The target is a DUF4367 domain-containing protein from Ruminococcus.

Target sequence: MRIAIDGFKQVDYDKMENSIIITYFKDDDYIFFEQYTKDAYLSNYDNEQSTFESYTDENGREYLVHNTDHDHTFIWDNGKYIFEICSNLDKSSVLKLCKSTKTN

Starting minibinder: MPRRELDVPLGGVPEAPASVRVPVFIARGRIVAELLNENGEIDAELVVSRQANVEELSDEEIAEAVAAKIRRKLAQ

Here is the predicted structure of the unmutated complex.
């Protein structure tokens, strides 16, 4: 997966058997991308889902969403993998990243 | 995101000082370290993988985690 936003550079890439974690920066702005098999995700993040809100976009894709004073996190799945994007960009920009992410 | 500056020990790293002052912040369970150049500008970002209990770590533990990441990057 690649983030197509002007000026962002990939600063870290971790691929493991059941997960891919990619980090992008542009000055003070960050984008954290994660992809997991469902087993790996449930093992690591199950407790966090209880505080997330659900959101369904205009195309019917469902997200779990968490907002802090500093960043926004969106989690969704395509039936095969679970994806997460977290960024301190504004919420609409983060959602746009999620929609542009190629999941094959 | 609020930064705090930590003294990161680099003992044993060739041509490195014994420690480096590094701004860090925590986001989404990750420790983000900003390595600065001599002009105070960010030269590189290092990310320590997400940890469930990151907010319970002391400054010393965070600094050691950053040091470990630096050593891993240099070993590559």
């Amino acid at each position: 997966m690649r983030i197509a936003i002007d000026g962002f550079k990939q600063v870290d890439y971790d691929k493991m058997e059941n997960s891919i974690i990619i980090t992008y920066f542009k000055d003070d702005d960050y984008i954290f991308f994660e992809q997991y098999t469902k087993d790996a995700y449930l093992s690591n993040y199950d407790n966090e889902q209880s505080t997330f809100e659900s959101y369904t976009d205009e195309n019917g894709r469902e997200y779990l969403v968490h907002n802090t004073d500093h960043d926004h996190t969106f989690i969704w799945d395509n039936g095969k993998y679970i994806f997460e994007i977290c960024s301190n960009l504004d919420k609409s920009s983060v959602l746009k990243l999620c929609k542009s992410t190629k999941t094959n | 995101m609020p930064r705090r500056e930590l003294d990161v020990p680099l003992g044993g790293v060739p041509e490195a000082p014994a420690s480096v002052r590094v701004p860090v912040f925590i986001a989404r369970g990750r420790i983000v370290a900003e390595l600065l150049n001599e002009n105070g500008e960010i030269d590189a970002e290092l990310v320590v993988s997400r940890q469930a209990n990151v907010e319970e770590l002391s400054d010393e533990e965070i600094a050691e985690a950053v040091a470990a990441k630096i050593r891993r990057k240099l070993a590559q």

All structures and binding effects here are computed predictions, not measurements.

## Variant 1

Q: Is R28G/E45Y/V47T a gain-of-affinity combination?

A: Yes, predicted affinity improves. On the binder's fourth strand, T47 hydrogen-bonds to target T23, where valine only packed, makes a backbone hydrogen bond with target D12 and touches target F32. Position 45 trades target F25 for V11. G28 gives up salt bridges to target E48 and E84, but the pose shifts and binder R30 picks up E84. No substitution earns the credit alone, and all three carry forward into the new parent, the design to beat.

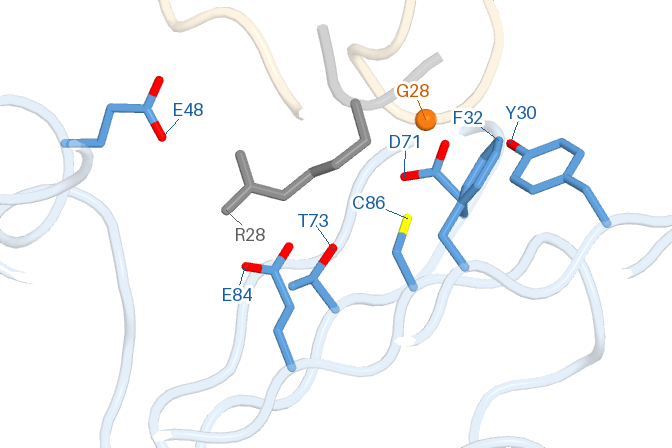
R28G with target Y30, F32, E48 and E84 (old side chain gray, new orange, target residues blue). Only one of the repeated predictions is pictured each time, with dashes for its possible hydrogen bonds; the text counts only contacts that most of the models share.

## Variant 2

Q: Is the M1N/L46V/D59E version a better binder than the parent?

A: No, they're predicted to be on par. Binder N1 loses methionine's packing against target F25 and D28, position 46 still only grazes the target, and 59 makes no lasting contact. That packing appears dispensable. The parent stays.

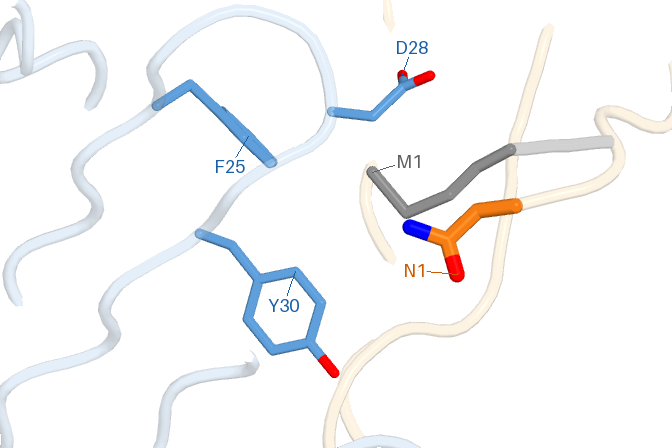
M1N beside target F25, D28 and Y30.

## Variant 3

Q: What verdict would you give M1R/S49A/A52K?

A: Neutral; modelled binding is flat, so the parent stays. Binder R1 hydrogen-bonds to the backbone of target D28, while loop positions 49 and 52 merely skim the target before and after.

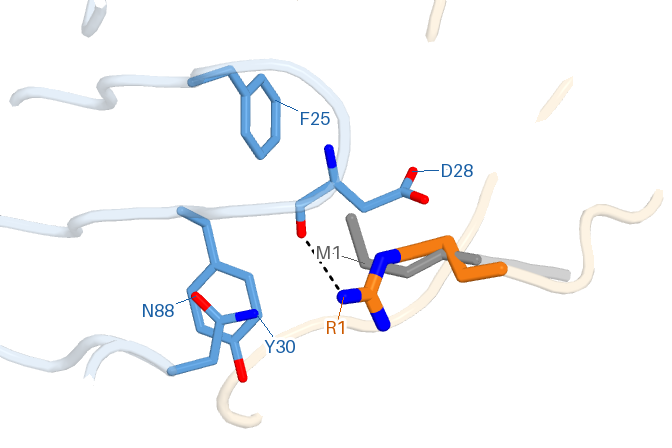
M1R near target F25, D28 and Y30.

## Variant 4

Q: True or false: relative to the parent, F25E/G28S/L46K favors binding.

A: False; predicted binding falls sharply. Binder S28 gains a hydrogen bond to target D71 and K46 stays peripheral, but E25 loses the ring contact with target F25 and the pose shifts. A carboxylate is probably a poor match for that aromatic surface.

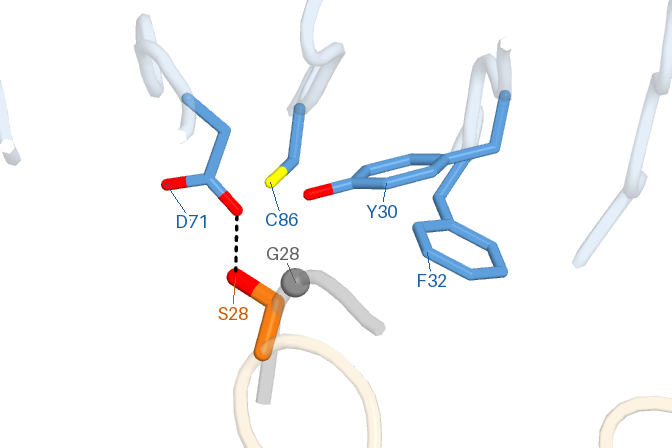
G28S with target Y30, F32, D71 and C86.

## Variant 5

Q: G28V/R30K/A52R: keep or toss?

A: Toss; computed binding is far worse. No reliable pose emerges, so the cause is uncertain. The parent's R30, on the third strand, lies against target F32 and pairs with E34 and E84. Lysine keeps the charge but may not span both acids.

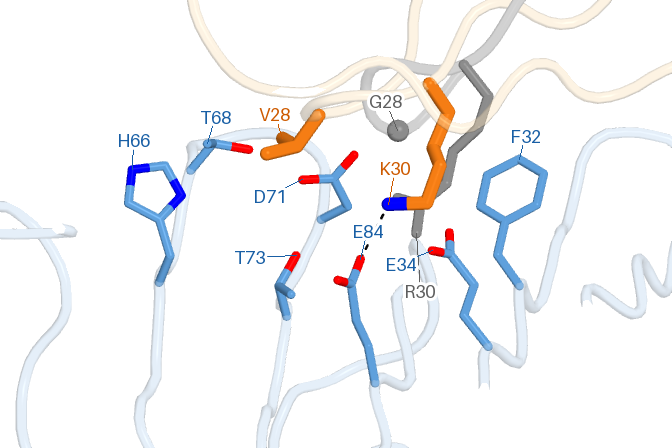
R30K and G28V with target F32, E34, D71 and E84.

## Variant 6

Q: Does A27L/R30K/T47F gain affinity?

A: No, it greatly reduces predicted affinity, and the binder cannot be placed with confidence. Besides replacing binder R30, it swaps T47's hydroxyl for a bulky ring that cannot hydrogen-bond to target T23. Either change could contribute.

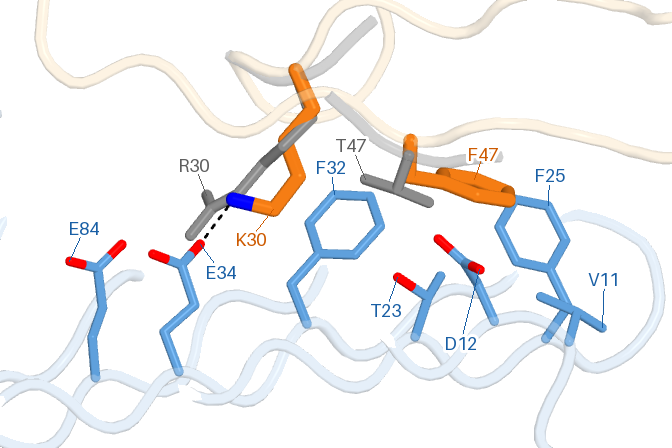
T47F and R30K with target D12, T23, F32 and E34.

## Variant 7

Q: Does R30M/V32I/R50P make a better binder than the parent?

A: No, it's predicted to be poorer. Binder M30 still packs against target F32 but forms no salt bridges, and P50 loses target Y45 and E84. Binder I32 keeps valine's partners, so the missing charge pairs are the likelier cause.

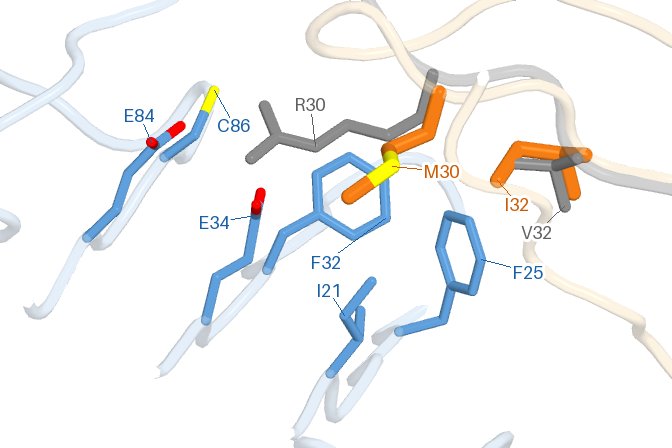
R30M and V32I with target F25, F32, E34 and E84.

## Variant 8

Q: What's the verdict on R30Y/T47F/R50Y?

A: Unfavorable; modelled binding drops steeply, with no trustworthy pose. The rings presumably cannot replace two arginines facing target E34 and E84 and a threonine bonded to target T23.

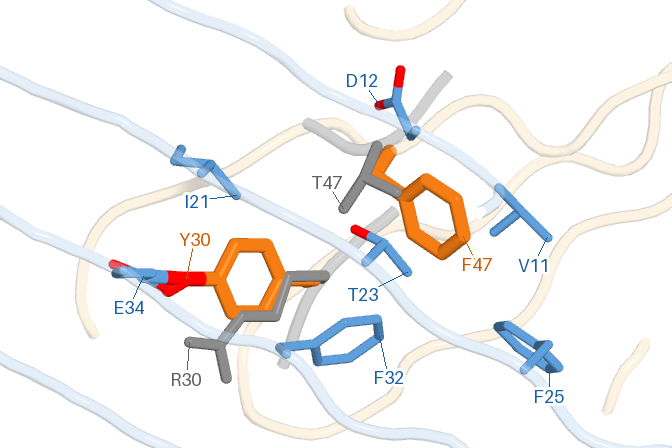
R30Y and T47F with target D12, T23, F32 and E34.

## Variant 9

Q: True or false: M1H/A27L/K69L favors binding.

A: True, by prediction, and this becomes the parent. On the second strand, binder L27 keeps alanine's contacts with target Y30 and F32 and also reaches F25, plausibly filling that aromatic patch better. Binder H1 loses its packing and L69 its salt bridges, while R72 and K73 engage target D14. The substitutions are not tested separately, so the credit is shared.

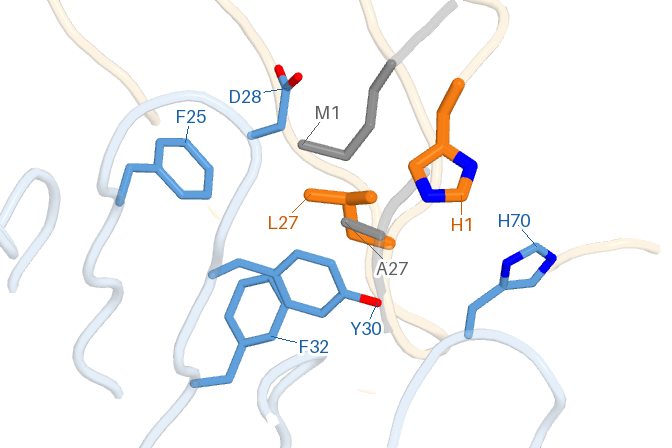
A27L and M1H with target F25, D28, Y30 and F32.

## Variant 10

Q: L27D/G28K/T47L: keep or toss?

A: Toss; predicted binding worsens greatly. The pose is uncertain, but likely costs are an acid where binder L27 met the target's aromatic patch and the loss of binder T47's hydroxyl.

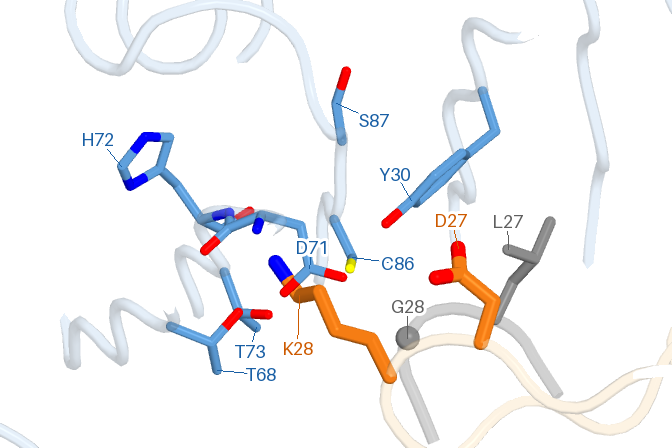
G28K and L27D overlaid on the parent's pose, with target Y30, D71 and C86.

## Variant 11

Q: Is Y45V/L46Y/R72W a gain-of-affinity combination?

A: No, it reduces computed affinity. Binder V45 keeps target V11 but no longer reaches F25, and Y46 remains marginal. On the binder's helix, W72 rests against target D14 and M16 without arginine's salt bridge. Both lost contacts may matter.

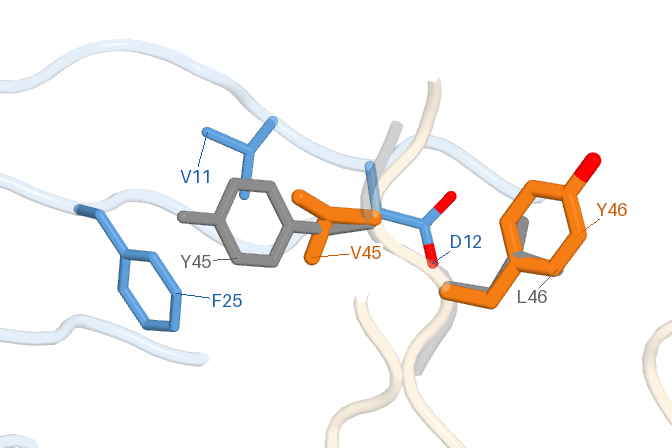
Y45V and L46Y with target V11, D12 and F25.

## Variant 12

Q: Is the R30M/R50V/K73L version better than the parent?

A: No, it's predicted to be a far poorer binder, with no dependable pose. Hydrophobic side chains replace cations that paired with target D12, E34, E48 and E84, probably leaving those acids without partners.

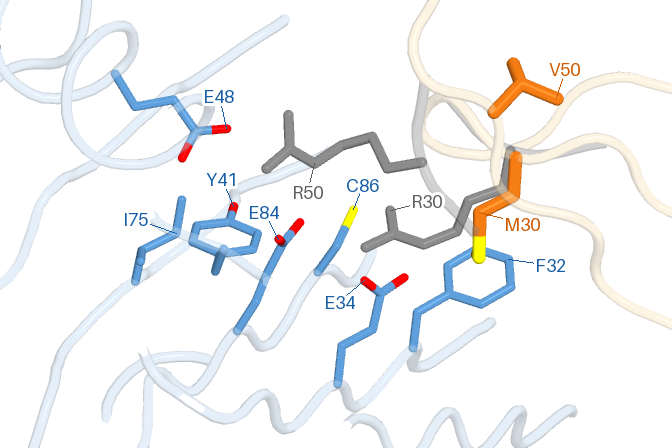
R50V and R30M overlaid on the parent's pose, with target E34, E48 and E84.

## Variant 13

Q: How would you judge L27V/R30W/R72M?

A: Unfavorable; expected binding goes far down. The new contacts cannot be established, but neither binder W30 nor M72 can form the arginines' salt bridges, and V27 has less reach than leucine.

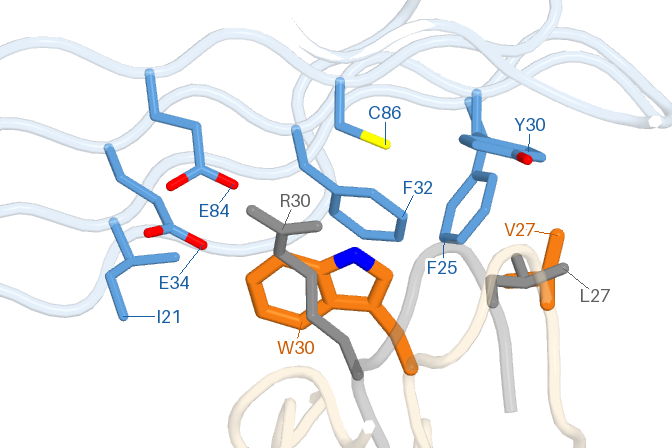
R30W and L27V with target Y30, F32, E34 and E84.

## Variant 14

Q: True or false: R30E/Y45R/T47H favors binding.

A: False; it strongly disfavors modelled binding and leaves the pose unresolved. In the parent's arrangement, binder E30 would face target E34 and E84, suggesting repulsion, and R45 would bring charge to hydrophobic target V11 and F25.

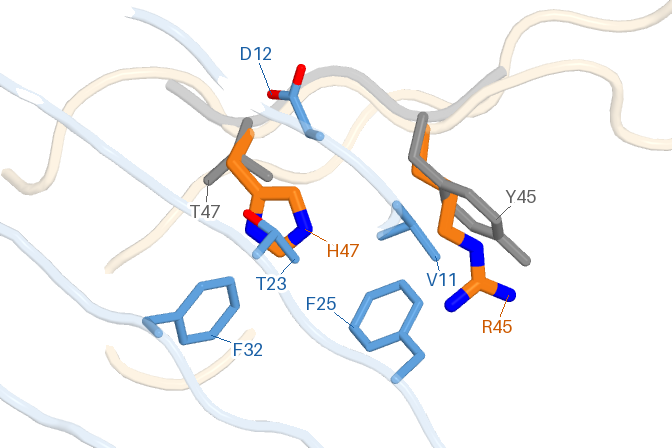
T47H and Y45R overlaid on the parent's pose, with target V11, T23 and F25.

## Variant 15

Q: L27F/R30F/R72E: keep or toss?

A: Toss; predicted binding is much weaker, and no convincing complex results. Binder F30 has no charge for the target's glutamates, and E72 may repel target D14. The ring at 27 cannot be judged separately.

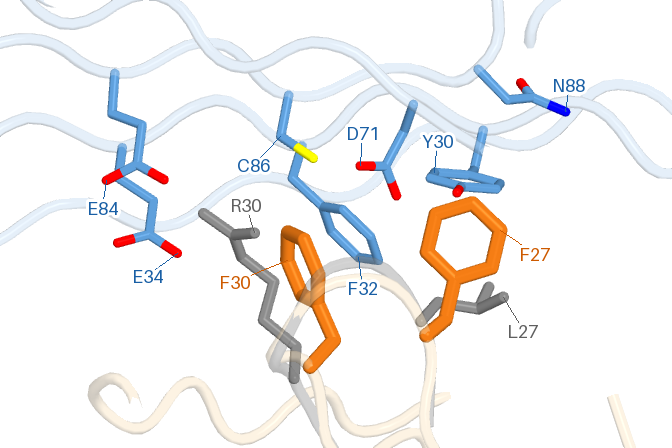
L27F and R30F overlaid on the parent's pose, with target Y30, F32, E34 and E84.

## Variant 16

Q: Does F25Y/R30Q/V32L raise affinity?

A: No, computed affinity falls sharply, and the binder's placement is unclear. Binder Y25 and L32 are chemically modest changes, so suspicion falls on Q30, which is polar but cannot form salt bridges.

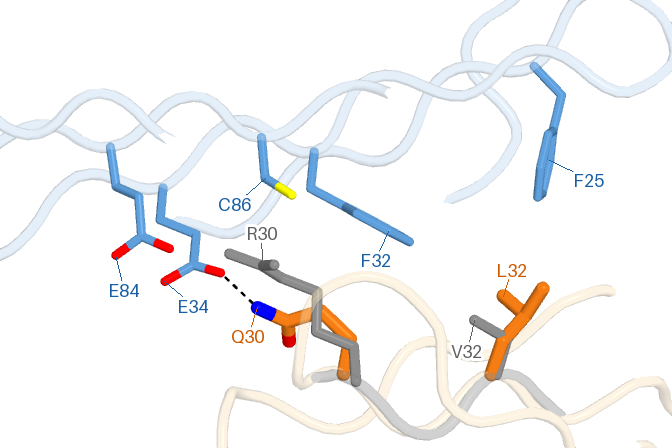
R30Q and V32L with target F25, F32, E34 and E84.

## Variant 17

Q: Does R30I/R50Y/R72K bind better than the parent?

A: No, it's predicted to be far poorer, without a reliable pose. Binder K72 preserves its charge, but I30 and Y50 remove the cations serving target E34, E48 and E84, probably the greater loss.

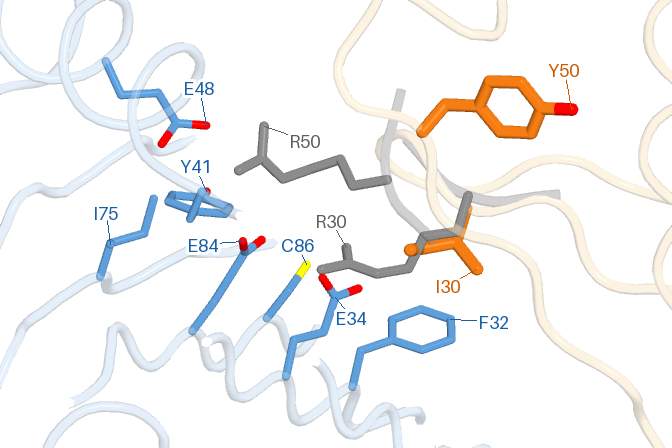
R30I and R50Y overlaid on the parent's pose, with target E34, Y41, E48 and E84.

## Variant 18

Q: What verdict does F25L/L27P/V32T get?

A: Unfavorable; modelled binding drops a long way. Binder P27 loses target F25, T32 loses target F32, and position 25 goes from slight contact to nothing steady. Thinner cover of the aromatic patch may be responsible, and proline could also distort the strand.

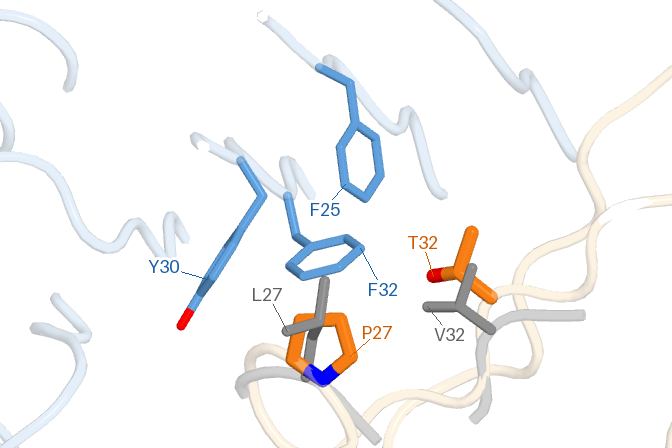
L27P and V32T with target F25, Y30 and F32.

## Variant 19

Q: True or false: F25S/R72K/K73V favors binding.

A: False; predicted binding is far weaker. Binder K72 still touches target M16 but loses the salt bridge to D14. Binder V73 gives up a salt bridge to target D12, a hydrogen bond to Y13's backbone and packing against D14. Binder F25 hardly meets the target in the parent, so contacts would not explain any cost of S25.

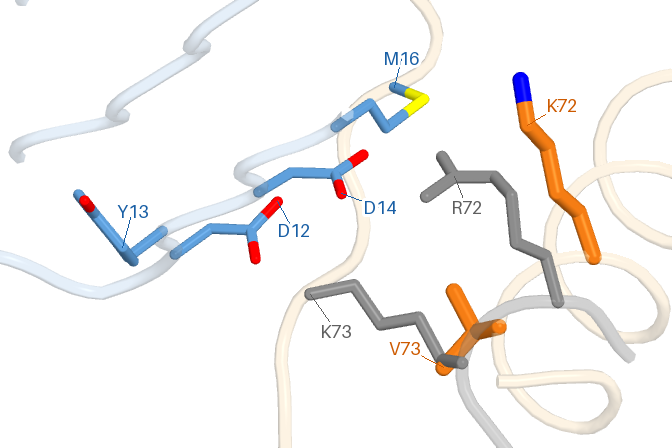
R72K and K73V with target D12, Y13, D14 and M16.

## What this target wants

The best design is variant 9, predicted to bind far better than the start and with a confidently modelled interface. It carries R28G, E45Y and V47T, plus M1H, A27L and K69L.

Final sequence: HPRRELDVPLGGVPEAPASVRVPVFILGGRIVAELLNENGEIDAYLTVSRQANVEELSDEEIAEAVAALIRRKLAQ

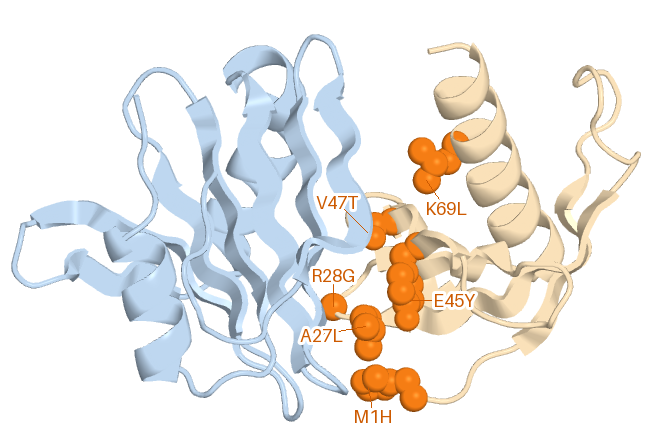
The final complex, with the target pale blue, the binder pale orange and side chains that differ from the start as orange spheres.

The predictions favor hydrophobic cover for the target's aromatic patch of F25, Y30 and F32. Binder L27 and V32 supply it, and binder Y45 extends it to target V11. Alongside, position 47 suits a small, hydrogen-bonding threonine facing target T23.

They also favor positive charges opposite the target's acids: binder R30 for E34 and E84, R50 for E48 and E84, R72 for D14, and K73 for D12. Every variant that replaces binder R30 fares worse, even with lysine.

The predictions argue against removing or reversing those charges, putting bulky residues at 47, or placing polar residues or proline against the aromatic patch. Binder F25 and G28 are also best left alone, since every variant replacing them loses ground, although their slight final contacts don't explain why. Because substitutions always come in groups, each of these preferences is an inference.